How does a protein grip a site that offers only a small nonpolar patch amid charged side chains? That was the problem posed by a SelT/SelW/SelH family protein from Halomicrobium, where proline, cysteine and glycine lay beside a histidine, arginines and acidic residues. The binder was a nanobody, numbered here sequentially along its chain.

Target sequence: MSTVEIEYCVPCGFRERAIEMSEAILNGCERELDELSLVMGDHGVFRVNVDGETVYDKAEDSAELDEVVRTVRSAL

Starting nanobody: QVQLQESGGGLVQAGGSLRLSCVASGRLTDDISVVWFRQAPGKERKFVAAILDTRTDYAESVKGRFTISRDNAKNTVHLQMNSLKPEDTAVYYCHSYNRLTGPGYWGKGTQVTVSS

Backbone model:
Amino acid sequence: MSTVEIEYCVPCGFRERAIEMSEAILNGCERELDELSLVMGDHGVFRVNVDGETVYDKAEDSAELDEVVRTVRSAL
Amino acid sequence: QVQLQESGGGLVQAGGSLRLSCVASGRLTDDISVVWFRQAPGKERKFVAAILDTRTDYAESVKGRFTISRDNAKNTVHLQMNSLKPEDTAVYYCHSYNRLTGPGYWGKGTQVTVSS
Repeated sequence: MSTVEIEYCVPCGFRERAIEMSEAILNGCERELDELSLVMGDHGVFRVNVDGETVYDKAEDSAELDEVVRTVRSAL
Repeated sequence: QVQLQESGGGLVQAGGSLRLSCVASGRLTDDISVVWFRQAPGKERKFVAAILDTRTDYAESVKGRFTISRDNAKNTVHLQMNSLKPEDTAVYYCHSYNRLTGPGYWGKGTQVTVSS
């Protein structure tokens, strides 16, 4: 089973955005995961990695939760 | 959510300076980040700088040249841009994020044009 990481920029205030993304990924993918982690970062990062491979990387927020979940599922 | 309005853009020669302002409609609390993004024509918006309370952060391409600051008495965030280069040409947007309740609104942007 796979590991998902969500890296988010702390000084950008992306914490709630990261929590919301983590809930969406768990709702869609929990049965296929060994680990989901939140990783604090900077420099505008908002990145989702599956087994070390970046599958989503956008600093600006968007209403793309369903698309990111589909992308994560496809990478598992 | 706090609404934001950008100003201070313009045309400037390379090596010059501009100071952008982002004025908030309401109080900027310690949980509210203000983030500057910029967007060159045909490109995605890119992170420039952020401020959350007293903590600042910068994209590597602007570190040392740009300074973000916050004046809570005036509910304003400034971006002081020095040593401007043609590659800094973009529309600059400020955007707020409440780290507890999520993103706020985008402004309409302010154009910065740096001529060589």

Every structure and every effect on binding was a computed prediction, not a measurement.

At the start, the binder's Ser33 and Val35 in CDR1, framework Phe47, and Ala50 in CDR2 surrounded target Cys12. CDR2 also met target Pro11 and His43, while CDR3 lay along target Gly13 to Glu16. Each step made substitutions in the running best binder.

## Step 1: positions 52 and 98

Under p.Leu52Pro and p.Asn98Ile, the predicted interface became weaker. In CDR2, Leu52 had rested against target Pro11, while Asn98 in CDR3 had only grazed the target. Neither replacement held a steady contact, and the binder shifted. Proline may have cost both nonpolar reach and backbone freedom.

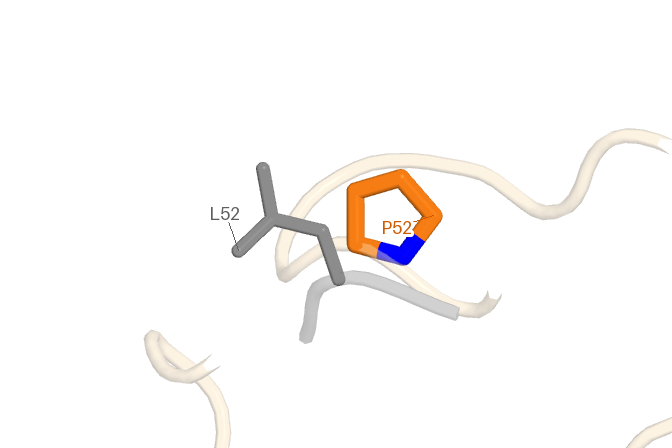
The site of p.Leu52Pro, with the old side chain gray and the new orange; target residues, blue in other close-ups, were too distant to draw. In every panel, a dashed line is a polar contact in that particular model; the text goes by what most predictions agree on, which may be fewer bonds.

## Step 2: positions 57 and 100

On this prediction, p.Asp57Tyr with p.Leu100Asp would weaken binding. Asp57 in CDR2 had hydrogen-bonded to the backbone and side chain of target His43, an arrangement a bulky phenol probably could not copy. Leu100 in CDR3 had merely brushed target Arg15 and Glu16. The variant could not be placed confidently.

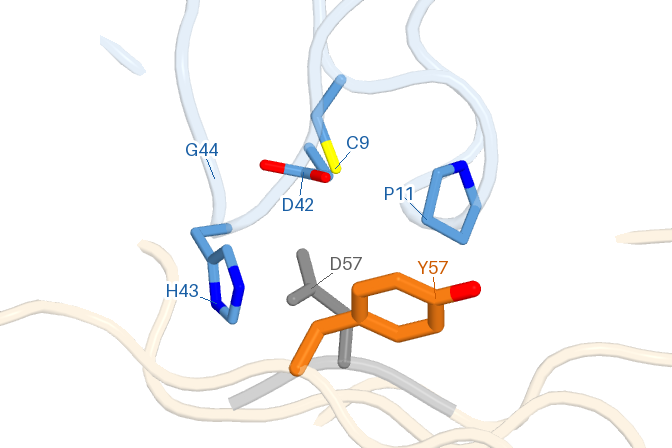
Substitution p.Asp57Tyr, with target Pro11, Asp42 and His43.

## Step 3: positions 97 and 101

With p.Tyr97Arg and p.Thr101Tyr in CDR3, the nanobody was predicted to bind better. Arg97 kept tyrosine's packing against target Gly13 and Phe14 and added a salt bridge to target Asp61, which the binder's His95 now touched too. Position 101 still only skimmed target Glu16, so charge pairing seemed the likelier explanation, though it was not isolated. This became the running best.

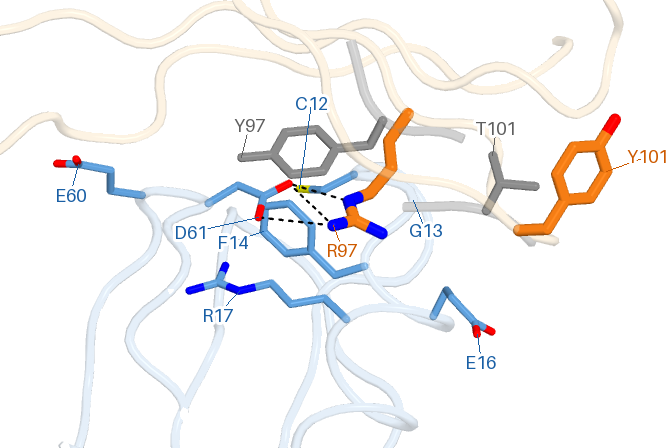
Substitutions p.Tyr97Arg and p.Thr101Tyr, with target Gly13, Phe14, Glu16 and Asp61.

## Step 4: positions 50 and 101

Under p.Ala50Ser and p.Tyr101Trp, the modelled interface became far weaker, and no reliable pose emerged. Ala50 had nestled against target Pro11 and Cys12, where a hydroxyl might have lacked a partner. The larger ring at 101, previously a marginal contact, could also have interfered.

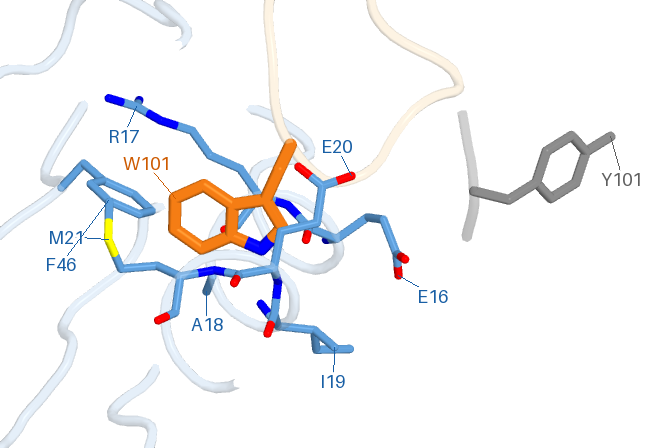
Substitution p.Tyr101Trp, with target Glu16, Arg17 and Glu20.

## Step 5: positions 99 and 101

The prediction for p.Arg99Ile with p.Tyr101Leu was much weaker binding. Ile99 removed a positive CDR3 charge near target Arg15, seemingly a relief, but scarcely reached the target, and Leu101 only brushed target Glu16. Despite new contacts elsewhere, the binder's His95 lost a hydrogen bond to target Asp61, perhaps reflecting a disturbed loop.

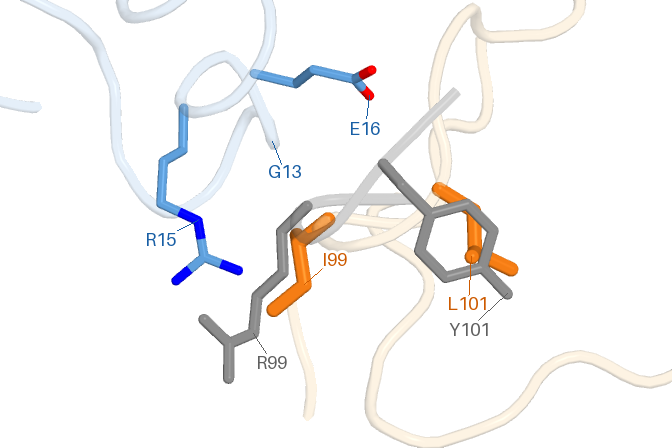
Substitutions p.Arg99Ile and p.Tyr101Leu, with target Gly13, Arg15 and Glu16.

## Step 6: positions 57 and 100

Carrying p.Asp57Lys and p.Leu100Tyr, the nanobody was expected to bind far worse, and its placement became uncertain. Lysine might have seemed a good match for nearby target Asp42, but it could not accept hydrogen bonds from target His43 as aspartate could. Any effect of the ring at peripheral position 100 was inseparable from this.

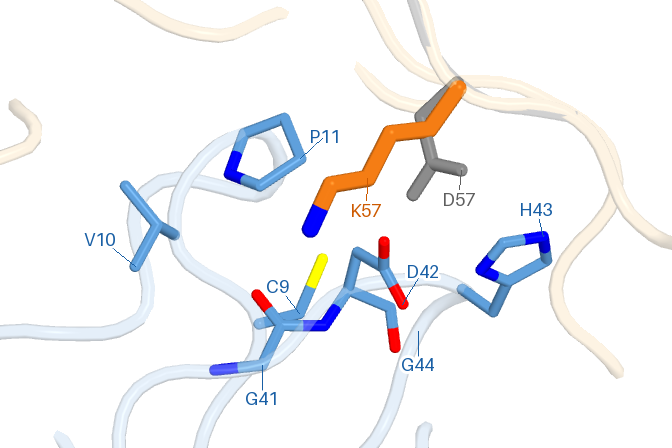
Substitution p.Asp57Lys, with target Pro11, Asp42 and His43.

## Step 7: positions 58 and 100

Under p.Tyr58Asp and p.Leu100Gly, the computed interface weakened greatly. Position 58 in CDR2 kept its backbone hydrogen bond to target His43, and Gly100 gained one to the backbone of target Gly13. The contacts did not explain the loss.

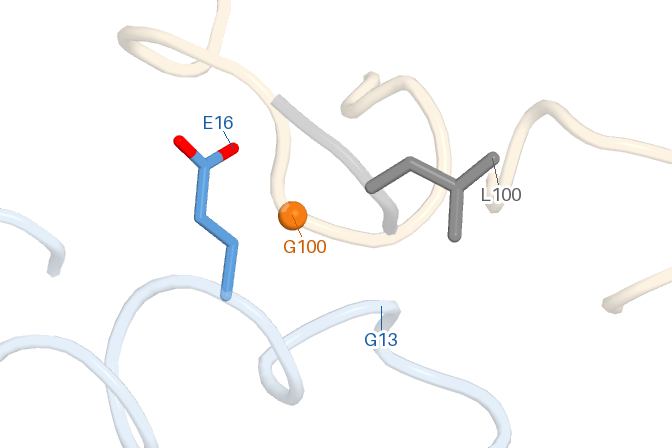
Substitution p.Leu100Gly, with target Gly13 and Glu16.

## Step 8: positions 97 and 98

On this prediction, p.Arg97Tyr with p.Asn98Asp would make binding far weaker. Tyr97 hydrogen-bonded to the backbone of target Arg17, but target Asp61 lost both its salt bridge and its contact with the binder's His95. Asp98 gave up a faint touch on target Gly13. A less positive loop plausibly suited these acidic surroundings poorly.

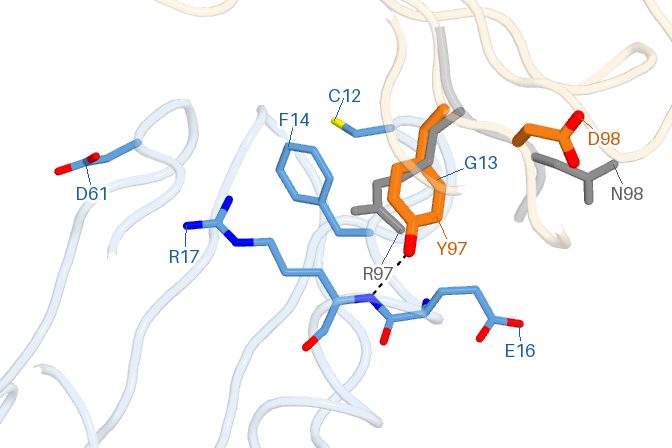
Substitutions p.Arg97Tyr and p.Asn98Asp, with target Gly13, Arg17 and Asp61.

## Step 9: positions 52 and 101

Together, p.Leu52Thr and p.Tyr101Phe made a far worse predicted binder. Thr52 still met target Pro11, and Phe101 reached target Glu20. However, the binder's Ala50 left target Pro11, and its His95 lost the hydrogen bond to target Asp61, so the damage may have been indirect.

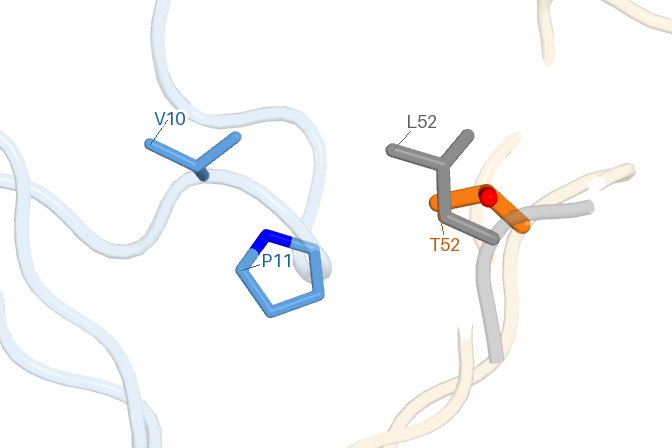
Substitution p.Leu52Thr, with target Val10 and Pro11.

## Step 10: positions 55 and 97

Under p.Arg55Gly and p.Arg97Tyr, the predicted interface became much weaker, with no dependable pose. Glycine removed a CDR2 side chain that had leaned on target Pro11, and neutral tyrosine could not form a salt bridge with target Asp61. Either loss could have mattered.

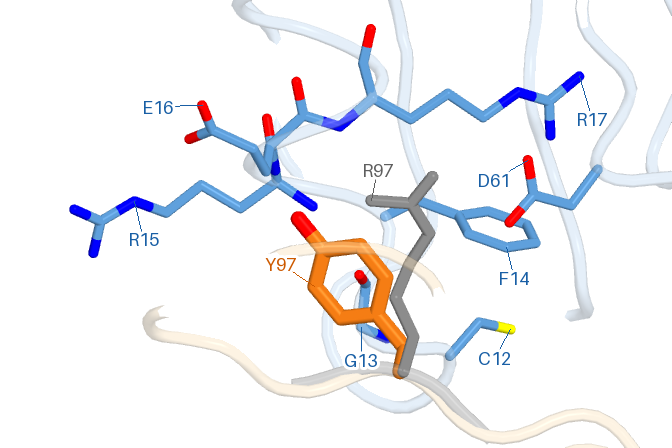
Substitution p.Arg97Tyr, with target Gly13, Phe14 and Asp61.

## Step 11: positions 33 and 55

By this calculation, p.Ser33Gly with p.Arg55Ile would strengthen binding. Ser33 had hydrogen-bonded to the backbone of target Pro11 and Cys12, whereas Gly33 hardly touched the target. Ile55 also met target Pro11 more lightly than arginine had. Thinner contacts did not explain the gain, although relief of crowding was conceivable. Both substitutions joined the running best.

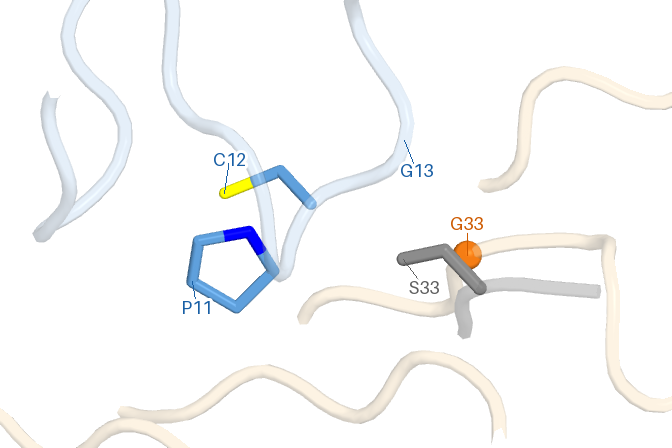
Substitution p.Ser33Gly, with target Pro11, Cys12 and Gly13.

## Step 12: positions 58 and 103

With p.Tyr58Phe and p.Pro103Gly, the nanobody was modelled as binding better. Phe58 retained the backbone hydrogen bond to target His43, while Gly103 in CDR3 lost proline's glancing contact with target Arg17 and Asp61. The binder's Arg97 gained a salt bridge to target Glu16, perhaps helped by a more flexible loop. The pair was carried forward.

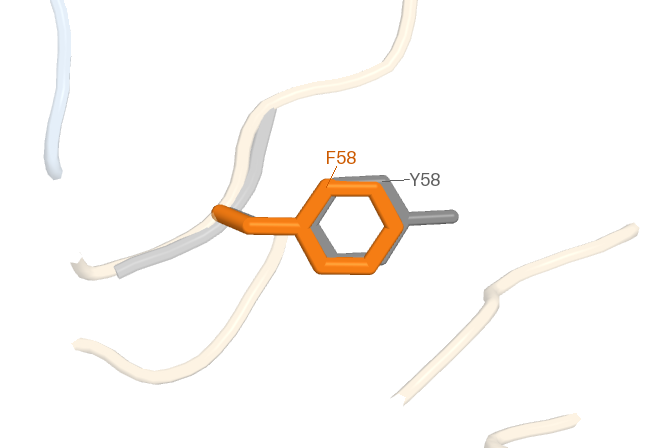
The site of p.Tyr58Phe, with no target residue near enough to draw.

## Step 13: positions 52 and 100

Under p.Leu52Phe and p.Leu100His, the modelled interface became far weaker. Phe52 touched target Gly13 as well as Pro11, while His100 held no steady contact. The binder shifted, separating its Phe47 from target Cys12 and breaking the salt bridge to target Glu16. The larger ring at 52 may have acted as a wedge.

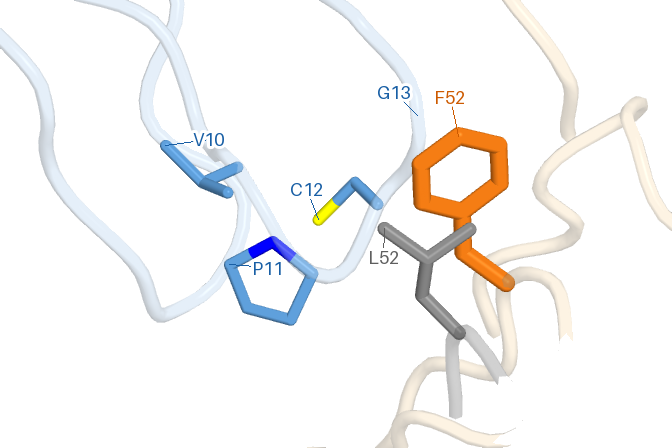
Substitution p.Leu52Phe, with target Pro11, Cys12 and Gly13.

## Step 14: positions 33 and 100

On this prediction, p.Gly33Met with p.Leu100Gln would weaken binding greatly. No convincing pose remained. Gly33 had lain beside target Pro11, Cys12 and Gly13, probably with too little room for methionine, though the polar replacement at 100 could have contributed.

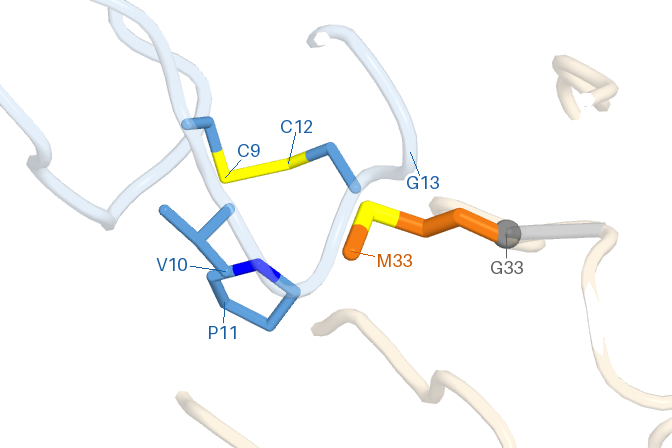
Substitution p.Gly33Met, with target Pro11, Cys12 and Gly13.

## Step 15: positions 97 and 101

The reversions p.Arg97Tyr and p.Tyr101Thr made the nanobody a worse predicted binder. Tyr97 exchanged the salt bridge to target Glu16 for packing there and a hydrogen bond to target Glu20, while Thr101 had no lasting contact. The binder's Phe47 also left target Cys12. Again, a cation at 97 appeared to suit the neighbouring acids.

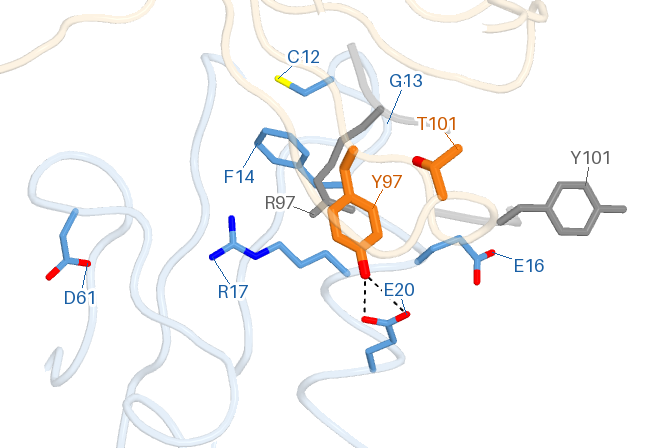
Substitutions p.Arg97Tyr and p.Tyr101Thr, with target Glu16, Arg17 and Glu20.

## Step 16: positions 51 and 55

Under p.Ile51Val and p.Ile55Phe, the predicted interface became neither clearly stronger nor weaker. Both CDR2 isoleucines had only grazed target Pro11; Val51 still did, and Phe55 made no steady contact. Little seemed to be at stake, and the running best stayed unchanged.

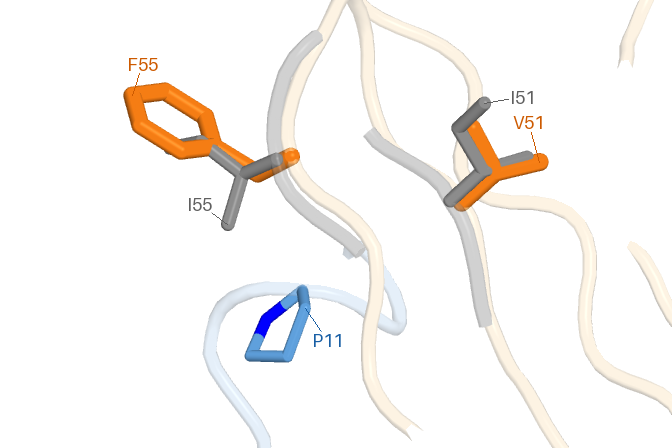
Substitutions p.Ile51Val and p.Ile55Phe, with target Pro11.

## Step 17: positions 57 and 101

The prediction for p.Asp57Leu with p.Tyr101His was far weaker binding, without a trustworthy pose. Leucine roughly matched aspartate's shape, but its side chain could not hydrogen-bond to target His43, suggesting that shape alone was insufficient. Replacing Tyr101, which had skimmed target Glu16, may also have counted.

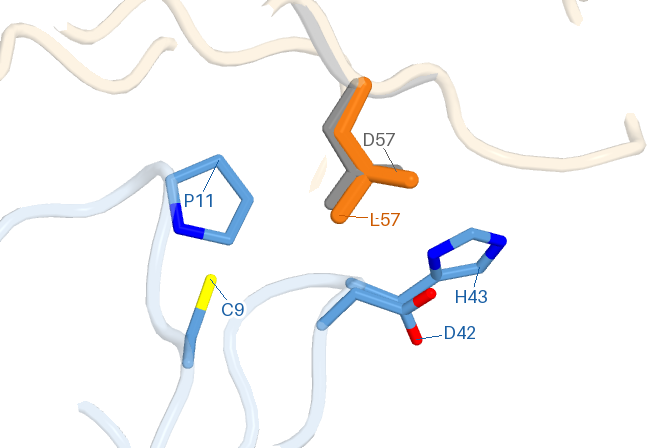
Substitution p.Asp57Leu, with target Pro11, Asp42 and His43.

## What the predictions favored

The overall best came from step 12 and was predicted to bind far better than the start. It carried p.Ser33Gly, p.Arg55Ile, p.Tyr58Phe, p.Tyr97Arg, p.Thr101Tyr and p.Pro103Gly.

Final nanobody: QVQLQESGGGLVQAGGSLRLSCVASGRLTDDIGVVWFRQAPGKERKFVAAILDTITDFAESVKGRFTISRDNAKNTVHLQMNSLKPEDTAVYYCHSRNRLYGGGYWGKGTQVTVSS

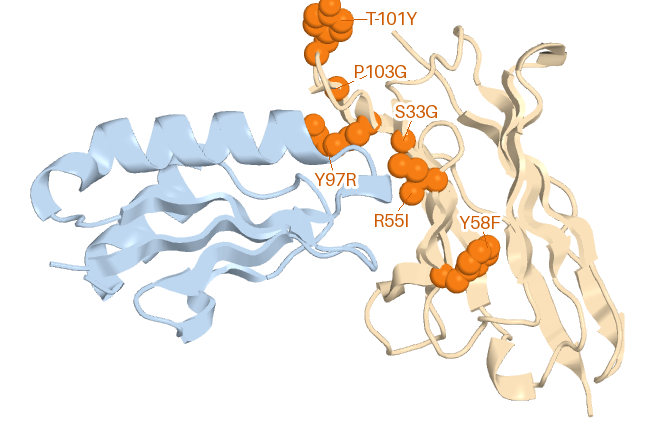
The final complex, with the target pale blue, the binder pale orange and side chains that differed from the start as orange spheres.

The predictions favored a close nonpolar fit, with the binder's Val35, Phe47 and Ala50 around target Cys12 and its Leu52 on target Pro11. Around this, the binder's Phe37, His95 and Trp106 rested on target Ala59, Phe14 and Glu60, respectively.

They also favored specific polar partners: Asp57 and the backbone at 58 for target His43, Arg97 for target Phe14 and a nearby carboxylate, and Arg99 along target Gly13 to Glu16, with a backbone hydrogen bond to the latter. Glycine at 33 and 103, isoleucine at 55, phenylalanine at 58 and tyrosine at 101 accompanied the gains.

Because substitutions came in pairs, individual preferences remained inferences. Even lightly engaged positions could not be assumed free, since every pair that replaced Leu100 or Tyr101 fared worse. Above all, the predictions argued against bulk at 33, polarity at 50, reshaping Leu52, removing the positive charge at 97 and giving up the aspartate at 57.